Engineer: The target is a PEGA domain-containing protein from Massilia arenosa.

Target sequence: MSKGSGNAVAKSASKPVAKTGRVSLAVLPWGSVTVDGASKGVTPPLKTLNLAPGRHEIKITNPAYAPYTATVTVDEGKTVTVARNFAAPN

Starting antibody Fv, numbered sequentially along each chain: VH: QVQLVQSGAEVKKPGSSVKVSCKSSGGTFNTVAISWVRQAPGQGLDWMGGIRPRYNIKAYAQKFQGRVTISADIFSNTAYMELNSLTSEDTAVYFCAREAYLRDGYAMDVWGQGTTVTVSS VL: QSALTQPPAVSGTPGQRVTISCSGSDSNIGNNDVNWYQQFPGTAPKLLIYSDNKRPSVVPDRFSGSKSGTSASLAISGLQSEDEAEYYCAAGDSDLREWVFGGGTQLTVL

Predicted complex (target, then binder):
């Protein structure tokens, strides 16, 4: 995917995966995942997403529970974990 | 123990539709996901889509988008897969499988016996 | 075709160790767990390995899995005639939002 325009390739993300960061999802029992308003599917089986460096809003929904939203900062070459156990008390 | 029992073999003509059922017994139906996977003769496994029955959350493989409908009836613990506009290339064994957690992992841990669908004139 | 690439066939003799490779990409094996399924002729697949390298309790410890980067491997030590079957690797694919399978590997025990 990421051919990137000249700008994106020149600044951060490049061929193939070296210019992104990762978001690791640790969600129980399961959740529908939206990143910056775009649906990314369901975790599980999704576990890790490659995202451009910068700020991202991660929304995780499960109809049995209140929605969960986290804002994370993704750094190139690093992994940030978004964890939510919906069944556990806060 | 969880079992998935599928409906019997079907012989269909090109252009028709088939609806395969997958009844779950001996376990939870509302807290798991059900996947559909097909296997053409002599070929590998091909994921078609799946459903989380309680909330009617569905996903479809791009290859089958528009031709497949997956549904479930939580009162009978039964999932369904309907494939439309059949061609001879749809001749295959169709499996349902339960997706569930296995401690700290997630997989299709229980499979139905398979339903053979033959498409011929 | 298959998002995950497996050799179409491997063989070994009883007592030997064989390995089955599975090659994918960052969107599947790189980011997500790898599962392995065993299928005997005329039967449904059965879960063999999950979460890259874990075994269900009913699976003998001579089956093991591993993963490095975007590649995974199933190893079978102490090969037995009843291990003759087709083996599939599988993973979620974050770009496709699908489960993807390898093309399958037929193991023959000579």
């Amino acid at each position: 995917m990421s051919k990137g325009s000249g700008n994106a390739v020149a600044k951060s993300a490049s061929k193939p995966v070296a210019k992104t960061g990762r978001v690791s999802l640790a969600v129980l029992p399961w959740g529908s995942v939206t990143v910056d308003g775009a649906s990314k599917g369901v975790t599980p089986p999704l576990k890790t997403l490659n995202l451009a460096p910068g700020r991202h809003e991660i929304k995780i929904t499960n109809p049995a529970y209140a929605p969960y939203t986290a804002t994370v900062t993704v750094d190139e070459g690093k992994t940030v974990t978004v964890a939510r156990n919906f069944a556990a008390p806060n | 123990q969880v079992q998935l029992v599928q409906s019997g073999a079907e012989v269909k003509k090109p252009g028709s539709s088939v609806k395969v059922s997958c009844k779950s017994s001996g376990g939870t139906f509302n807290t798991v996901a059900i996947s559909w996977v097909r296997q053409a003769p002599g070929q590998g496994l091909d994921w078609m889509g799946g459903i989380r029955p309680r909330y009617n959350i569905k996903a479809y493989a791009q290859k089958f988008q528009g031709r497949v409908t997956i549904s479930a009836d939580i009162f009978s613990n039964t999932a369904y897969m309907e494939l439309n506009s059949l061609t001879s290339e749809d001749t295959a064994v169709y499996f349902c499988a339960r997706e569930a957690y296995l401690r700290d992992g997630y997989a299709m841990d229980v499979w139905g016996q398979g339903t053979t669908v033959t498409v011929s004139s | 075709q298959s998002a995950l690439t497996q050799p179409p066939a491997v063989s070994g003799t009883p007592g030997q160790r064989v390995t089955i490779s599975c090659s994918g990409s960052d969107s599947n094996i790189g980011n997500n767990d790898v599962n392995w399924y065993q299928q005997f002729p005329g039967t449904a697949p059965k879960l063999l390995i999950y979460s890259d390298n874990k075994r269900p309790s009913v699976v003998p410890d001579r089956f093991s899995g591993s993963k490095s980067g975007t590649s995974a491997s199933l190893a079978i030590s102490g090969l037995q005639s009843e291990d003759e079957a087709e083996y599939y690797c599988a993973a979620g694919d974050s770009d496709l939002r699908e489960w993807v399978f390898g093309g399958g590997t037929q193991l023959t025990v000579l």

Analyst: The structures and binding effects here are model predictions, so experiments might show something different.

Engineer: The first variant is VL Trp99Leu, in CDR-L3, where the tryptophan rests against target Pro45. What happens?

Analyst: It is computed to be strongly unfavorable, with no reliable binding arrangement. Proline stacks well on aromatic faces, and leucine probably cannot replace that broad surface.

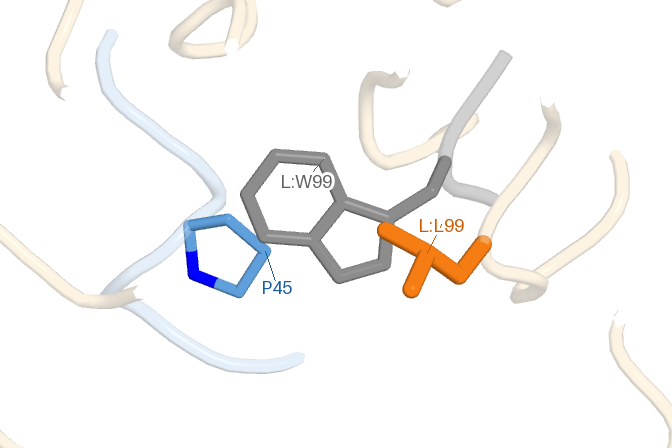
VL Trp99Leu beside target Pro45, with the old side chain in gray, the new one in orange and target residues in blue. The close-ups each come from a single predicted structure, whose polar contacts are dashed; the text goes by what most predictions agree on, which may be fewer bonds.

Engineer: VL Asp33, in CDR-L1, forms a salt bridge with target Lys47. What about Asp33His?

Analyst: That is predicted to diminish binding sharply, and the antibody's placement becomes uncertain. Histidine has no negative charge, so the likely cost is the salt bridge.

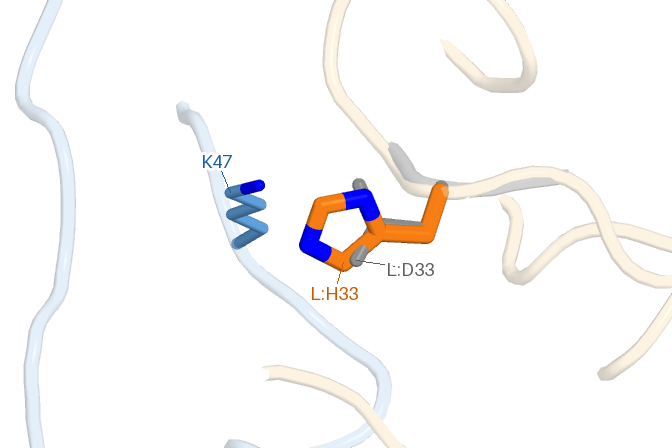
VL Asp33His near target Lys47, laid onto the earlier design's pose.

Engineer: And VL Asn31Thr? This CDR-L1 asparagine lies against target Thr48 and hydrogen-bonds to it through its own backbone.

Analyst: The change is computed to be highly unfavorable, leaving no dependable complex. Threonine branches close to the backbone and may disturb the loop shape those bonds require.

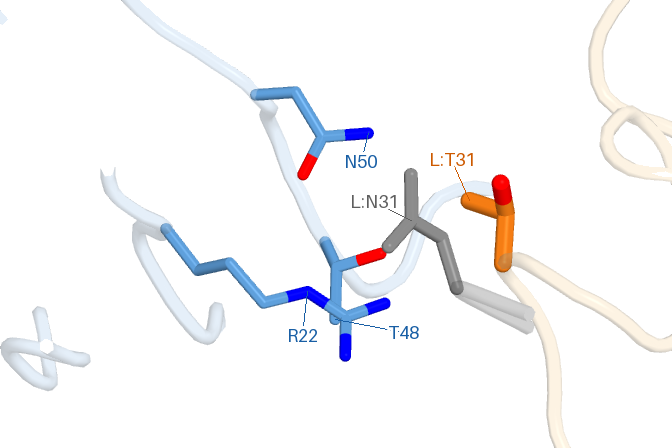
VL Asn31Thr with target Arg22, Thr48 and Asn50.

Engineer: In CDR-H2, VH Arg52 leans on target Trp30 and hydrogen-bonds to the backbone of target Pro44. How does Arg52Gln fare?

Analyst: It is predicted to diminish binding greatly, and no convincing pose emerges. Glutamine can donate hydrogen bonds but is shorter and uncharged, so it may fail to span both partners.

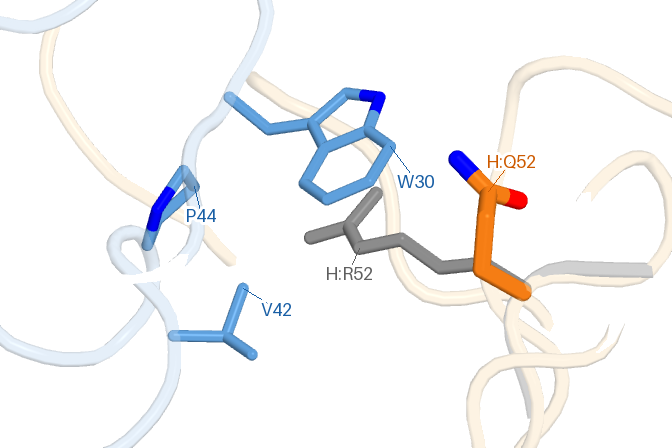
VH Arg52Gln near target Trp30, Val42 and Pro44, laid onto the earlier design's pose.

Engineer: What about VH Arg52Ile, facing the same target tryptophan and backbone?

Analyst: This is also computed to be very unfavorable, with the docking unresolved. Isoleucine could offer target Trp30 a nonpolar surface, but its side chain cannot hydrogen-bond, so nonpolar contact alone seems insufficient.

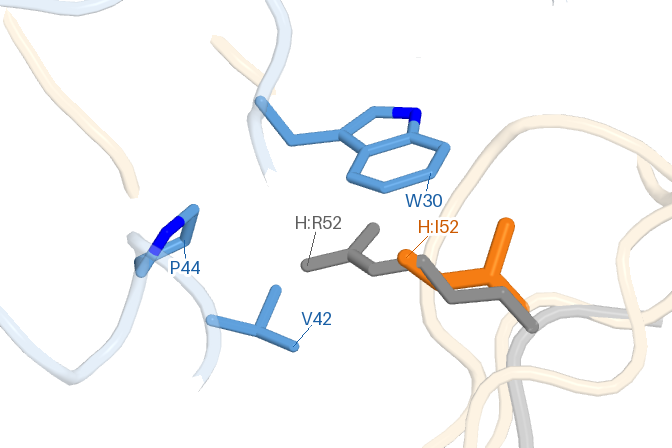
VH Arg52Ile with target Trp30, Val42 and Pro44.

Engineer: And VH Arg52Ser at that spot?

Analyst: Serine is predicted to diminish binding severely, again without a trustworthy pose. Together, these substitutions suggest the site needs arginine's combination of reach, hydrogen bonding and a flat cationic group suited to aromatic rings.

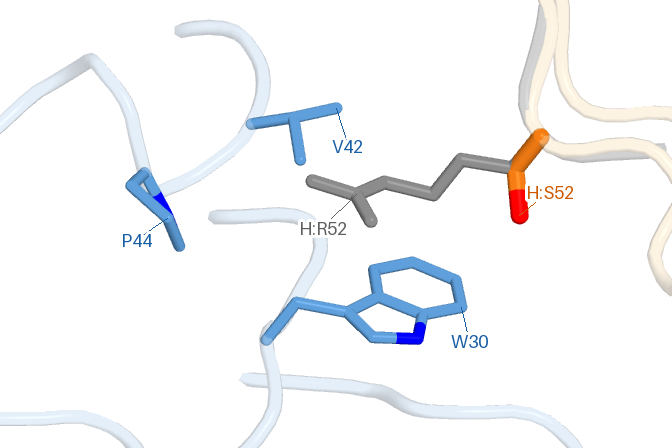
VH Arg52Ser near target Trp30, Val42 and Pro44, laid onto the earlier design's pose.

Engineer: VH Tyr106, in CDR-H3, covers target Pro44 and Pro45. What does Tyr106Thr do?

Analyst: It is computed to be strongly unfavorable, and the complex is poorly defined. Threonine presumably lacks the broad face needed to cover adjacent prolines.

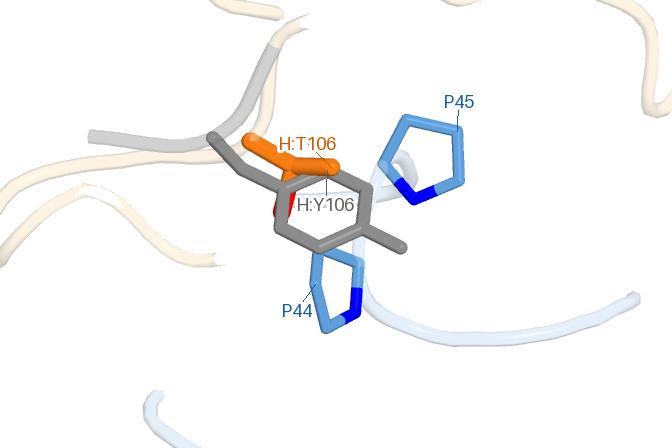
VH Tyr106Thr near target Pro44 and Pro45, laid onto the earlier design's pose.

Engineer: Next is VL Asn32Thr, in CDR-L1. The asparagine hydrogen-bonds to the backbone of target Lys47.

Analyst: The change is predicted to diminish binding by a wide margin, with no credible placement. Threonine's hydroxyl may not reach as far as the amide does. The starting design remains the best design so far.

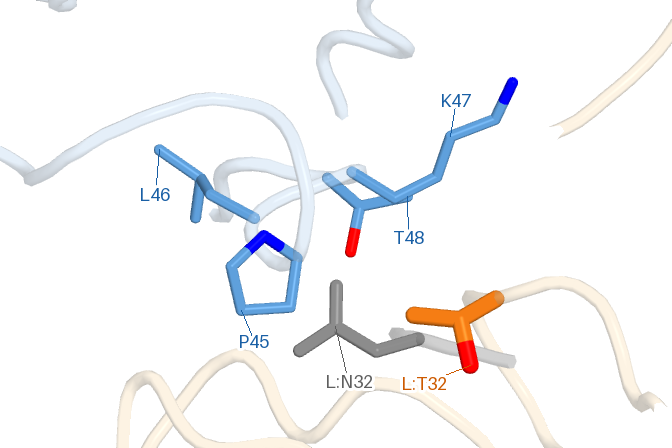
VL Asn32Thr with target Pro45, Leu46, Lys47 and Thr48.

Engineer: In CDR-L3, VL Ser94 hydrogen-bonds to the backbone of target Thr48. How about Ser94Asn?

Analyst: That is predicted to boost binding, making it the best design so far. Asparagine keeps the bond and also touches target Leu46, which may explain the gain. Elsewhere, VH Ile57 meets target Trp30 and VL Arg97 adds a hydrogen bond to target Ser39. VH Tyr106 loses target Pro45, and VL Asp26 loses its salt bridge with target Arg22.

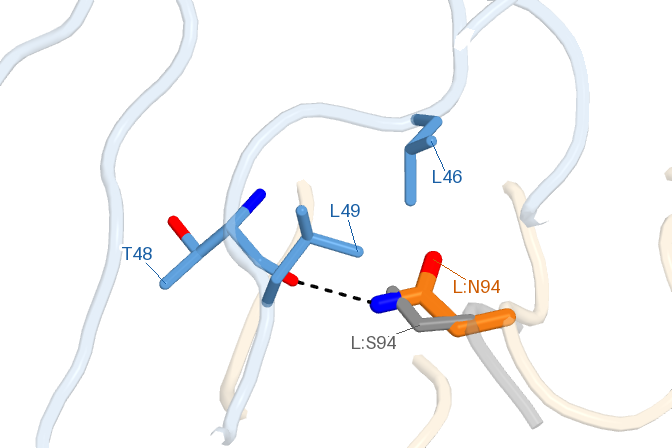
VL Ser94Asn with target Leu46, Thr48 and Leu49.

Engineer: On that design, VH Tyr101 in CDR-H3 contacts target Leu28 and Pro44. What does Tyr101Trp bring?

Analyst: It is computed to be strongly favorable and is carried forward alongside VL Ser94Asn. Tryptophan retains those contacts, lies against target Pro29 and hydrogen-bonds to that proline's backbone. The larger ring probably fills this nonpolar patch better while placing its NH near a carbonyl.

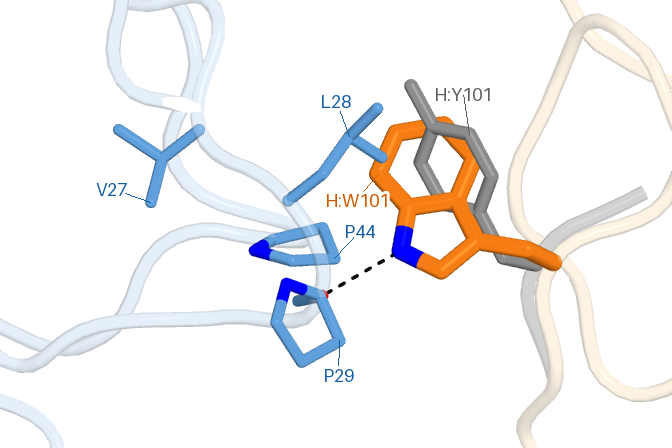
VH Tyr101Trp with target Val27, Leu28, Pro29 and Pro44.

Engineer: VH Tyr106 now rests on just target Pro44. What about Tyr106Arg?

Analyst: Arginine is predicted to diminish binding drastically, leaving the pose in doubt. It has length, but a flexible, charged chain seems a poor substitute for a ring against proline.

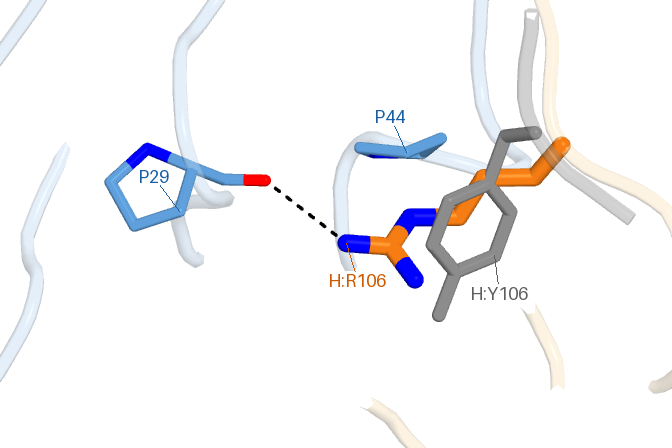
VH Tyr106Arg with target Pro29 and Pro44.

Engineer: And VL Trp99Tyr, where the tryptophan still sits on target Pro45?

Analyst: That is computed to be very unfavorable, and no reliable complex forms in the prediction. With the leucine result, this suggests that tryptophan's size and shape matter beyond being nonpolar or aromatic.

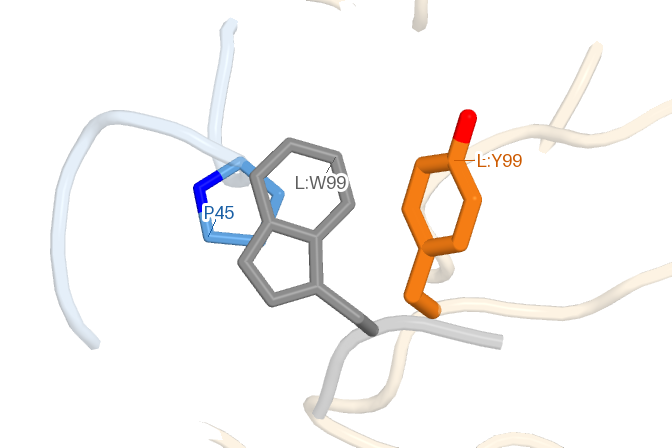
VL Trp99Tyr with target Pro45.

Engineer: VL Asn31 now hydrogen-bonds to target Arg22 as well as holding target Thr48. How does Asn31Tyr compare?

Analyst: It is predicted to diminish binding. Tyrosine preserves the Thr48 contacts, lies against target Arg22 and Asn50, and hydrogen-bonds to Asn50. However, both this position and the VL Gly30 backbone lose their hydrogen bonds to Arg22, which may outweigh the added packing.

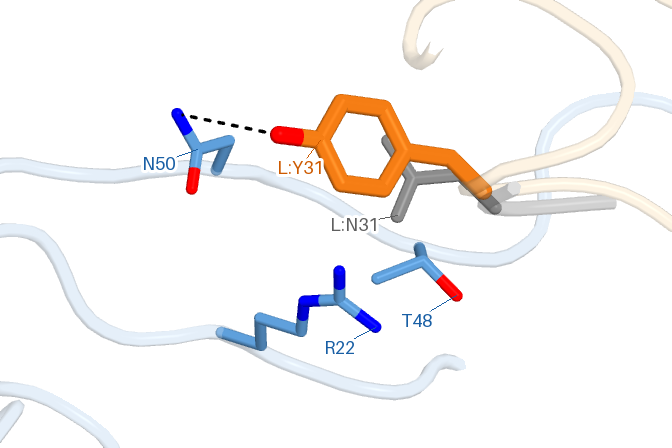
VL Asn31Tyr with target Arg22, Thr48 and Asn50.

Engineer: What of VL Asn31Asp, replacing the same contacts with target Arg22 and Thr48?

Analyst: The change is computed to be unfavorable. Aspartate gains a salt bridge with target Arg22 and a hydrogen bond to target Asn50, but loses the backbone-to-backbone bond with Thr48. Asparagine may be the residue tried that best accommodates the whole local hydrogen-bond network.

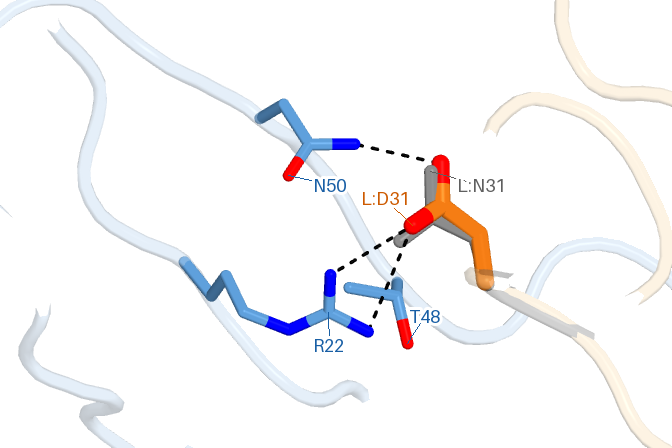
VL Asn31Asp with target Arg22, Thr48 and Asn50.

Engineer: VL Gly92, in CDR-L3, only grazes target Pro45. What happens with Gly92Trp?

Analyst: It is predicted to boost binding and joins the best design so far. The ring settles against target Pro45 and Leu46, probably covering nonpolar surface that glycine leaves open. VH Tyr106 regains target Pro45 and VL Asp26 hydrogen-bonds to target Asn50, while VH Tyr55 loses target Ala64.

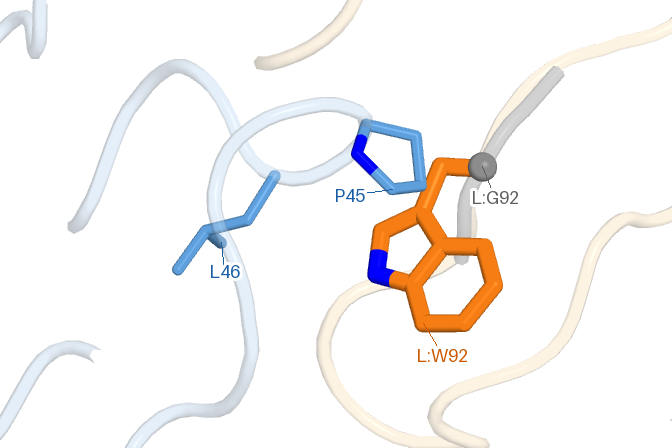
VL Gly92Trp with target Pro45 and Leu46.

Engineer: With VH Tyr106 on both target Pro44 and Pro45 again, how does Tyr106Lys fare?

Analyst: Lysine is computed to be strongly unfavorable. It touches Pro44 but not Pro45, and VL Asn31 loses its hydrogen bond to target Arg22. Like threonine and arginine, it lacks the aromatic face these prolines appear to prefer.

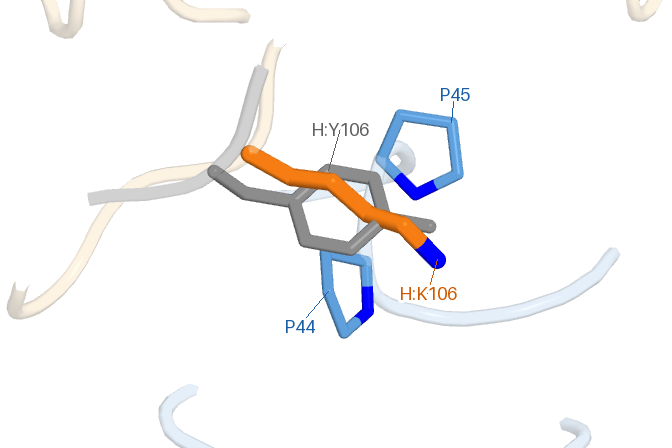
VH Tyr106Lys with target Pro44 and Pro45.

Engineer: Which design is best overall?

Analyst: The one with VH Tyr101Trp and VL Gly92Trp/Ser94Asn. It is predicted to boost binding greatly over the start, and its interface is modelled with confidence.

Final sequence: VH: QVQLVQSGAEVKKPGSSVKVSCKSSGGTFNTVAISWVRQAPGQGLDWMGGIRPRYNIKAYAQKFQGRVTISADIFSNTAYMELNSLTSEDTAVYFCAREAWLRDGYAMDVWGQGTTVTVSS VL: QSALTQPPAVSGTPGQRVTISCSGSDSNIGNNDVNWYQQFPGTAPKLLIYSDNKRPSVVPDRFSGSKSGTSASLAISGLQSEDEAEYYCAAWDNDLREWVFGGGTQLTVL

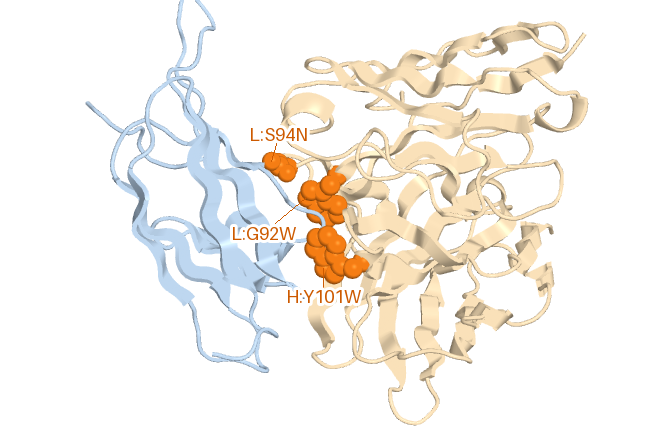
The whole final complex, with the target in pale blue, the binder in pale orange and side chains that differ from the start as orange spheres.

Engineer: What does this target want from a binder?

Analyst: The predictions favor broad aromatic faces on its proline-rich loops: VH Trp101 on target Leu28, Pro29 and Pro44, VH Tyr106 on target Pro44 and Pro45, VL Trp99 on target Pro45, and VL Trp92 on target Pro45 and Leu46. VH Arg52 is favored for spanning target Trp30 and the Pro44 backbone.

Along target Lys47 and Thr48, they favor precisely placed polar groups: VL Asp33 for the lysine's charge, and asparagines at VL 31, 32 and 94 for hydrogen bonds. They disfavor shrinking the aromatics, putting charged chains at VH 106, shortening VH Arg52, removing the charge at VL 33, or trading the CDR-L1 hydrogen bonds for extra packing or a new salt bridge.